Side-chain chemistry of a minibinder against a putative membrane-anchored protein from Leifsonia

A long helical surface that mixes greasy and polar groups poses a problem of matching. A binder must cover its aliphatic and aromatic side chains without leaving nearby polar groups buried and unpaired. The site studied here, on a putative membrane-anchored protein from Leifsonia, was of this kind. All structures and outcomes below came from a structural model and remain unverified predictions.

Target sequence: MSDREEQLLALDRQIRDRESRTAEDLATIRVLSEQWASYAHVMRVHSERFEEAGVRLDAKNYFVQKGLAASRELDAYVSRLAGDHAELLDETERSLRSASEAELERLRREKADVSWG

Starting 94-residue minibinder: MKKLLKFLKNIAKYDAYGYKYLLKKQIKYLKKYGKKNKKEQTEKEKENLEYLLKAEKEQYSLFKALVSDDDDDDDDDDIEEEIEEVLEEIEEEA

The binder met the target with two helices. Its first ran from target T28 and L32, past Y77, to F63, while its second lay across target L57, F50, H46 and Y39. Each step was made on the current lead, the best design up to that point, and compared with it.

The swap I11→M, in the binder's first helix, was computed to be unfavorable. Isoleucine had rested against target H85 and L88. With methionine the model could not place the binder reliably, so any need for a compact, branched side chain here was conjecture. I11 stayed.

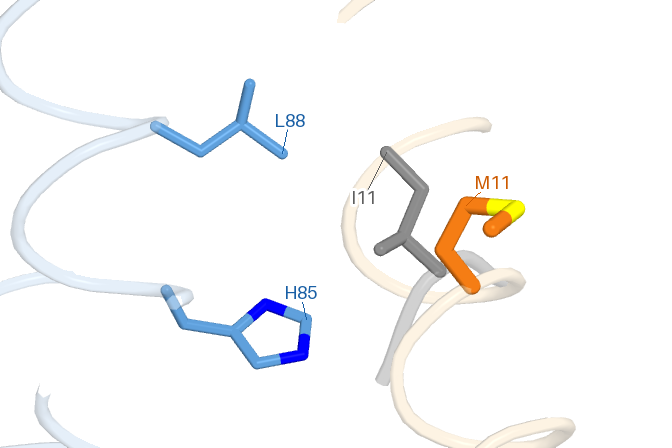
I11→M beside target H85 and L88, with the old side chain gray, the new one orange and target residues blue. Only one of the repeated predictions is pictured each time, with dashes for its possible hydrogen bonds; the text follows the consensus of the predictions, so the two can differ.

Q26→V, further along that helix, was predicted to boost binding greatly. Valine kept glutamine's contacts with target F50 and S71 and added A70. A small hydrocarbon probably suited this largely nonpolar patch better than an amide, which is costly to bury without a hydrogen-bond partner. This design became the current lead.

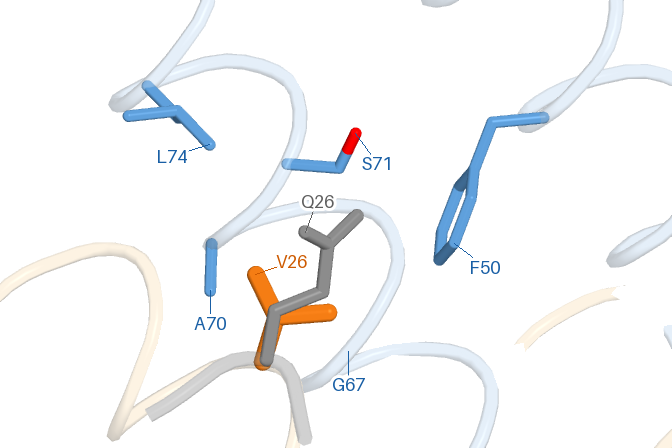
Q26→V among target F50, A70 and S71.

With F63→I in the second helix, the design was far less likely to bind, by the model. The binder's phenylalanine had lain against target Y39 and L81, whereas the variant had no dependable placement. Hydrophobicity alone seemed insufficient, perhaps because isoleucine lacks the ring's reach and flat face. The swap was dropped.

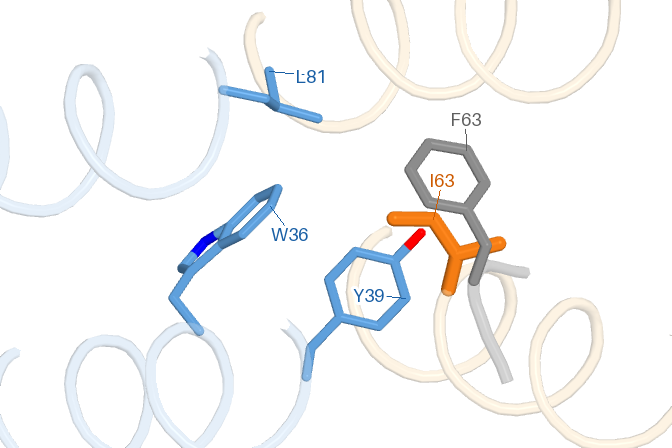
F63→I near target W36, Y39 and L81.

Predicted binding was improved by N48→E, also in the second helix. Asparagine had touched only target L57. The longer glutamate kept that contact, reached A53 and formed a salt bridge with R56, a pairing of charges that plausibly explained the gain. Binder Q59 also acquired hydrogen bonds and packing with target Y39. E48 was carried forward.

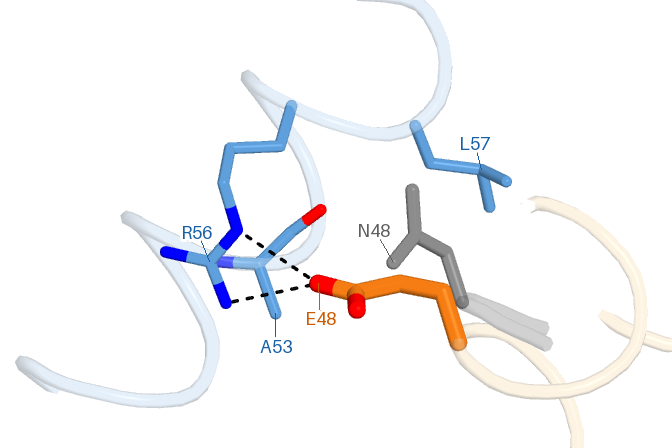
N48→E with target A53, R56 and L57.

D15→L + Y19→I, both in the first helix, was computed to be strongly unfavorable. Leucine kept the backbone hydrogen bond to target Y77 and the contact with L81, but lost aspartate's hydrogen bond to H85. Isoleucine gave up tyrosine's hydrogen bond to target Y39 and touched Y77 and V78 instead of L74 and V78. Either loss could have mattered, and neither swap was kept.

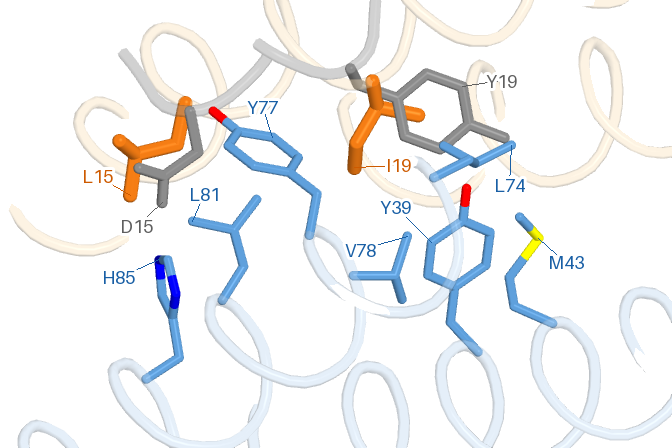
D15→L + Y19→I amid target Y39, L74, Y77, V78, L81 and H85.

F63→E was predicted to diminish binding sharply. The ring's contacts with target Y39 and L81 again gave way to an uncertain complex. Burying a carboxylate there would be costly, but since isoleucine had fared poorly too, loss of the aromatic ring was the likelier common cause. Binder F63 remained.

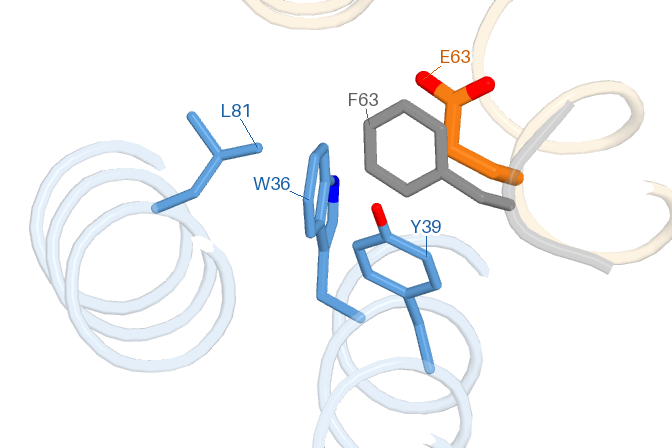
F63→E near target W36, Y39 and L81.

Y29→N + L52→M, one swap in each helix, made the design more likely to bind, by the model. Asparagine still met target K66 and G67 but no longer reached target F63. Methionine retained leucine's contacts with target F50 and A53 and extended to G54, where a flexible chain could perhaps settle close to the backbone. Neither swap was tried alone, so the credit could not be divided. Both entered the current lead.

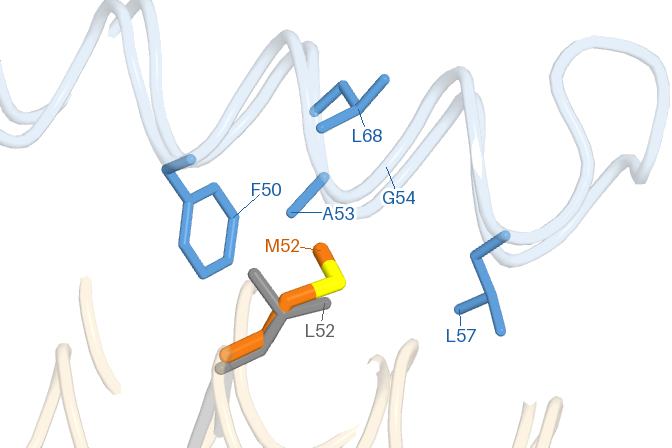
L52→M against target F50, A53 and G54.

Predicted binding was essentially unchanged by E58→S in the second helix. Neither side chain made a lasting contact with the target, which probably explained the tolerance. The lead kept its glutamate.

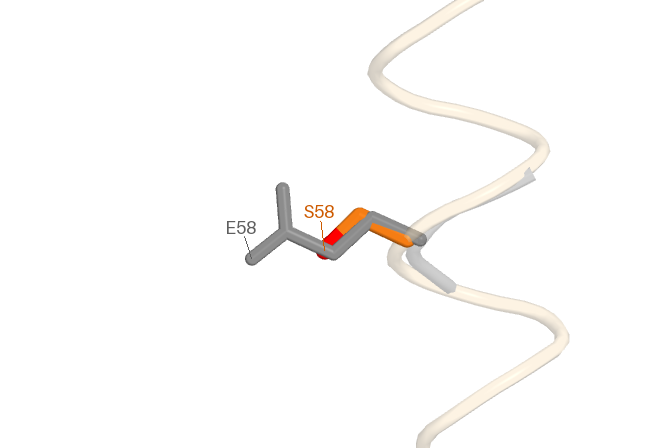
E58→S, with no target residue close enough to be drawn.

D15→M + E56→L, spanning both helices, was computed to be unfavorable. Methionine lay against target Y77 and L81 but lacked the hydrogen bond to H85. Leucine at binder position 56 still touched target F50, but lost glutamate's hydrogen bond and packing with H46. Each swap thus deprived a histidine of an acidic partner, although their separate costs were unknown. The pair was discarded.

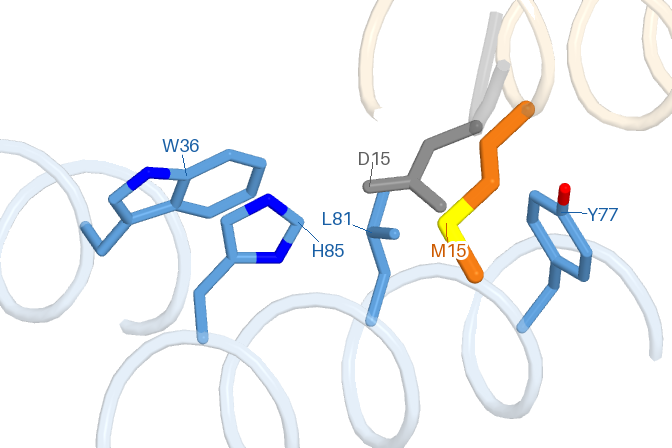
D15→M with target W36, Y77, L81 and H85.

A55→L, in the second helix, reduced predicted binding. Alanine had only grazed target H46, whereas leucine pressed against H46, R49 and F50. Meanwhile, the hydrogen bonds from binder E56 to target H46 and binder Y19 to target Y39 disappeared. The extra bulk may have disturbed these polar pairings, and alanine was retained.

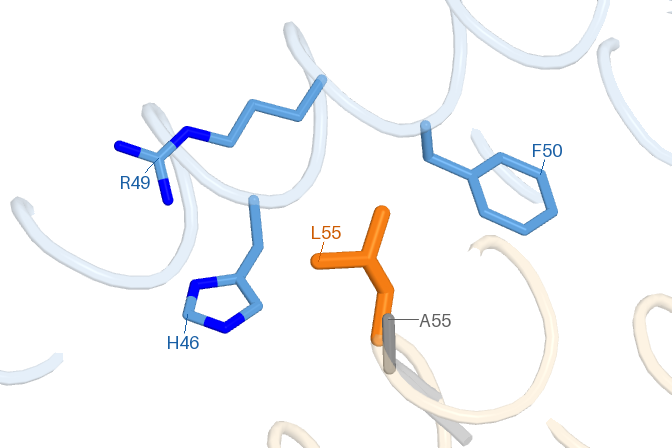
A55→L beside target H46, R49 and F50.

K32→R, toward the end of the first helix, was computed to be about neutral. Both long, positively charged side chains leaned on target F63, so the exchange altered little. The current lead stood.

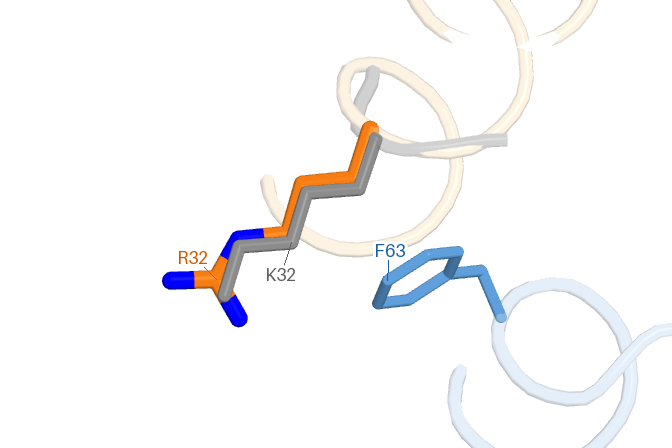
K32→R next to target F63.

L62→V in the second helix left the design about as likely to bind, by the model. Valine preserved leucine's contact with target Y39, suggesting that the shorter hydrocarbon sufficed. It was not adopted.

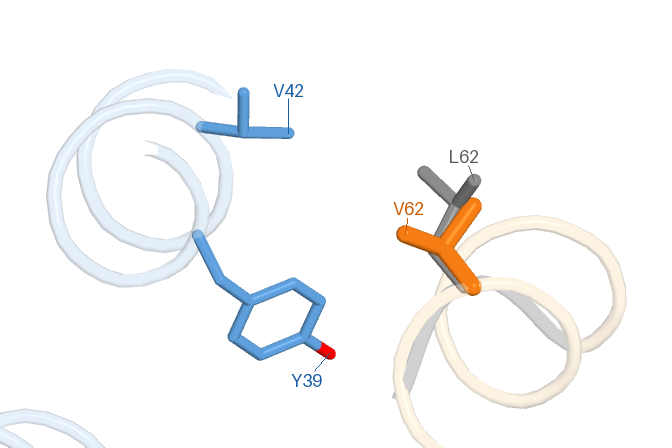
L62→V near target Y39 and V42.

G18→Q + E56→G, in the first and second helices respectively, was predicted to diminish binding severely. Glutamine rested on target Y77, which glycine had scarcely reached. At binder position 56, however, the contacts with target H46 and F50 vanished, and binder Q59 lost a hydrogen bond and packing with target Y39. The new glycine may also have weakened its helix, but the blame could not be assigned to either swap alone. Both were set aside.

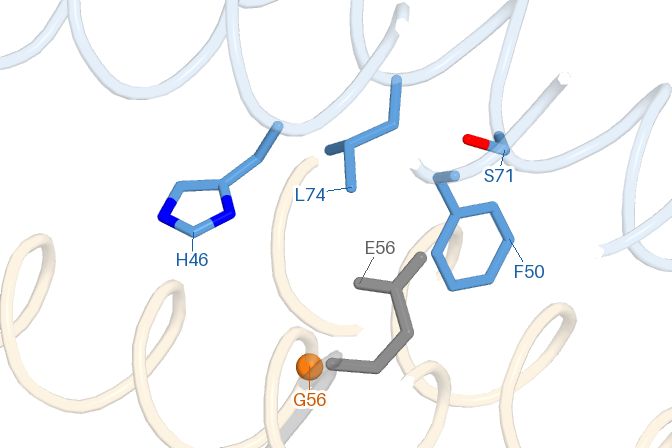
E56→G with target H46, F50, S71 and L74.

Predicted binding was reduced by Y51→V in the second helix. Tyrosine had reached target A53, while valine made no persistent contact, and binder E48 lost its packing against target R56. The larger side chain may have helped to seat this stretch of helix, and it stayed.

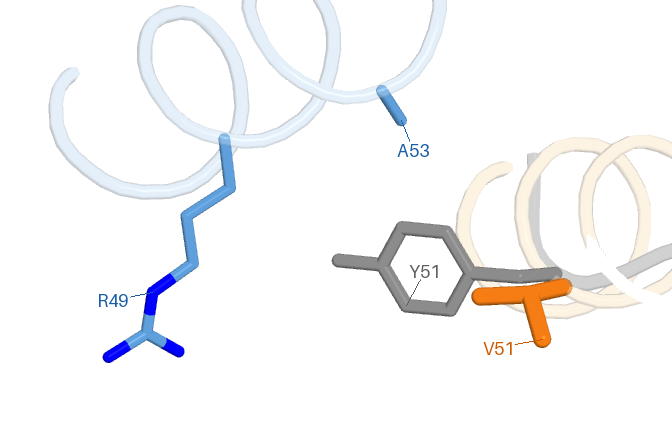
Y51→V near target R49 and A53.

Y19→N, on its own, was computed to be highly unfavorable. Asparagine preserved the hydrogen bond to target Y39 and the contact with L74, but touched Y77 in place of V78. The salt bridge from binder K25 to target E73 was also lost. The hydrogen bond alone was apparently not enough, and the ring's bulk probably mattered too. Y19 was kept.

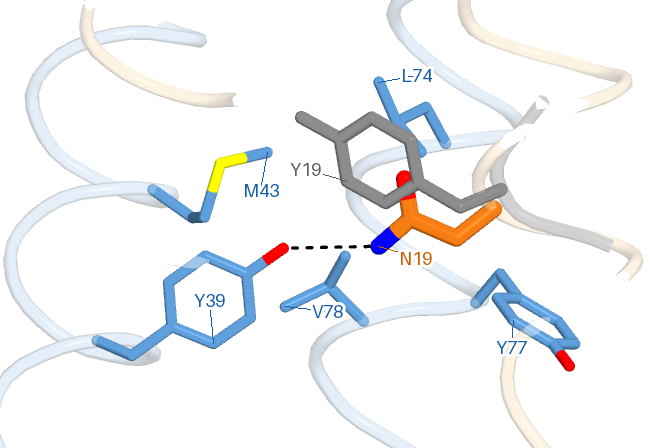
Y19→N among target Y39, L74, Y77 and V78.

L5→V, near the start of the first helix, left predicted binding much the same. Leucine had covered target T28 and L32, whereas valine only brushed T28. These contacts seemed to contribute little, and the lead did not change.

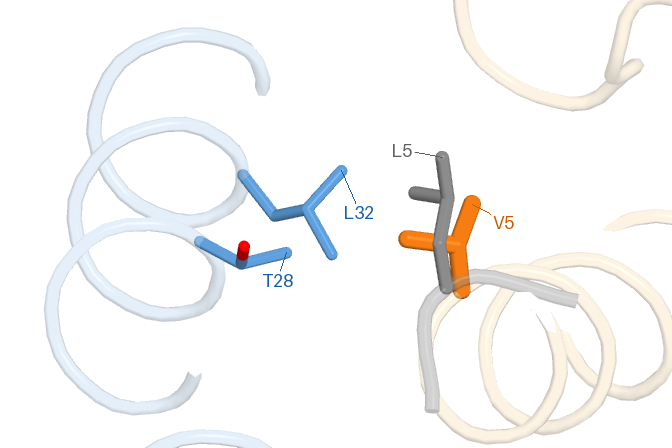
L5→V beside target T28 and L32.

L5→Y was likewise computed to be roughly neutral. Tyrosine met target T28 and L32 as leucine had. Tolerance of both smaller and larger side chains suggested an undemanding position at the edge of the interface. Leucine remained.

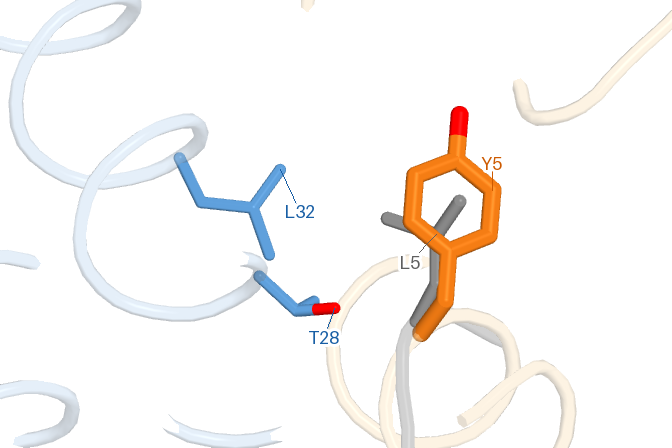
L5→Y beside target T28 and L32.

With Y19→D + E56→M, the design was much less likely to bind, by the model. Aspartate held on to target L74 and the hydrogen bond with Y39, but lost V78. Methionine touched target F50 without engaging H46, and the salt bridge from binder K25 to target E73 broke. The result resembled that of Y19→N, although the second swap's share was unresolved. Neither was retained.

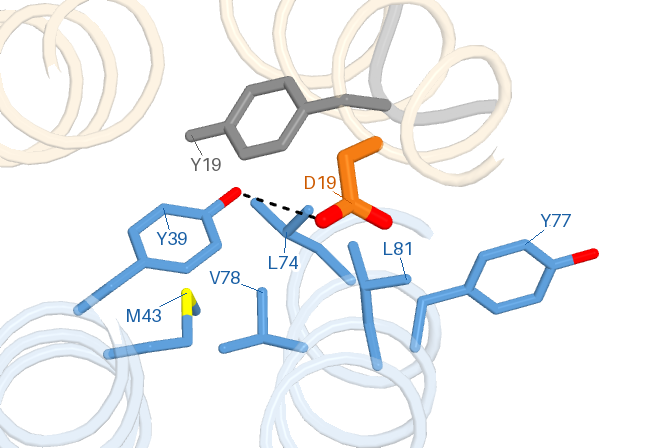
Y19→D among target Y39, L74, Y77 and V78.

The best design overall carried Q26→V + Y29→N + N48→E + L52→M. It was far more likely to bind than the starting design, by the model, and its interface was predicted with confidence.

Final sequence: MKKLLKFLKNIAKYDAYGYKYLLKKVIKNLKKYGKKNKKEQTEKEKEELEYMLKAEKEQYSLFKALVSDDDDDDDDDDIEEEIEEVLEEIEEEA

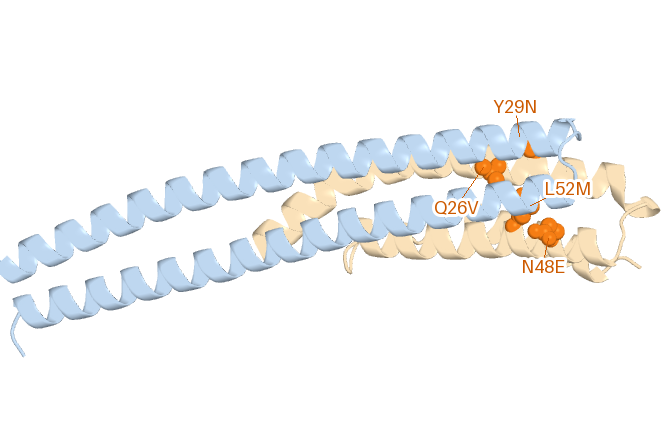
The whole final complex, with the target pale blue, the binder pale orange and side chains that differ from the start as orange spheres.

Taken together, the predictions favored an interface built on two binder aromatics: Y19, which combined a hydrogen bond to target Y39 with packing on L74 and V78, and F63, against target Y39 and L81. They also favored a small hydrophobe at binder position 26 beside target F50, and glutamate at 48 opposite target R56. N29 and M52 were supported only as a pair. The binder's acidic D15 and E56, facing target H85 and H46, appeared worth keeping, though they were only ever replaced alongside other swaps.

Binder positions 5, 32, 58 and 62 tolerated the alternatives tried. The model argued against replacing either central aromatic, shortening binder Y51, enlarging binder A55 or exchanging binder I11 for methionine. Added hydrophobic bulk was not favored where it came at the cost of a polar partner for the target.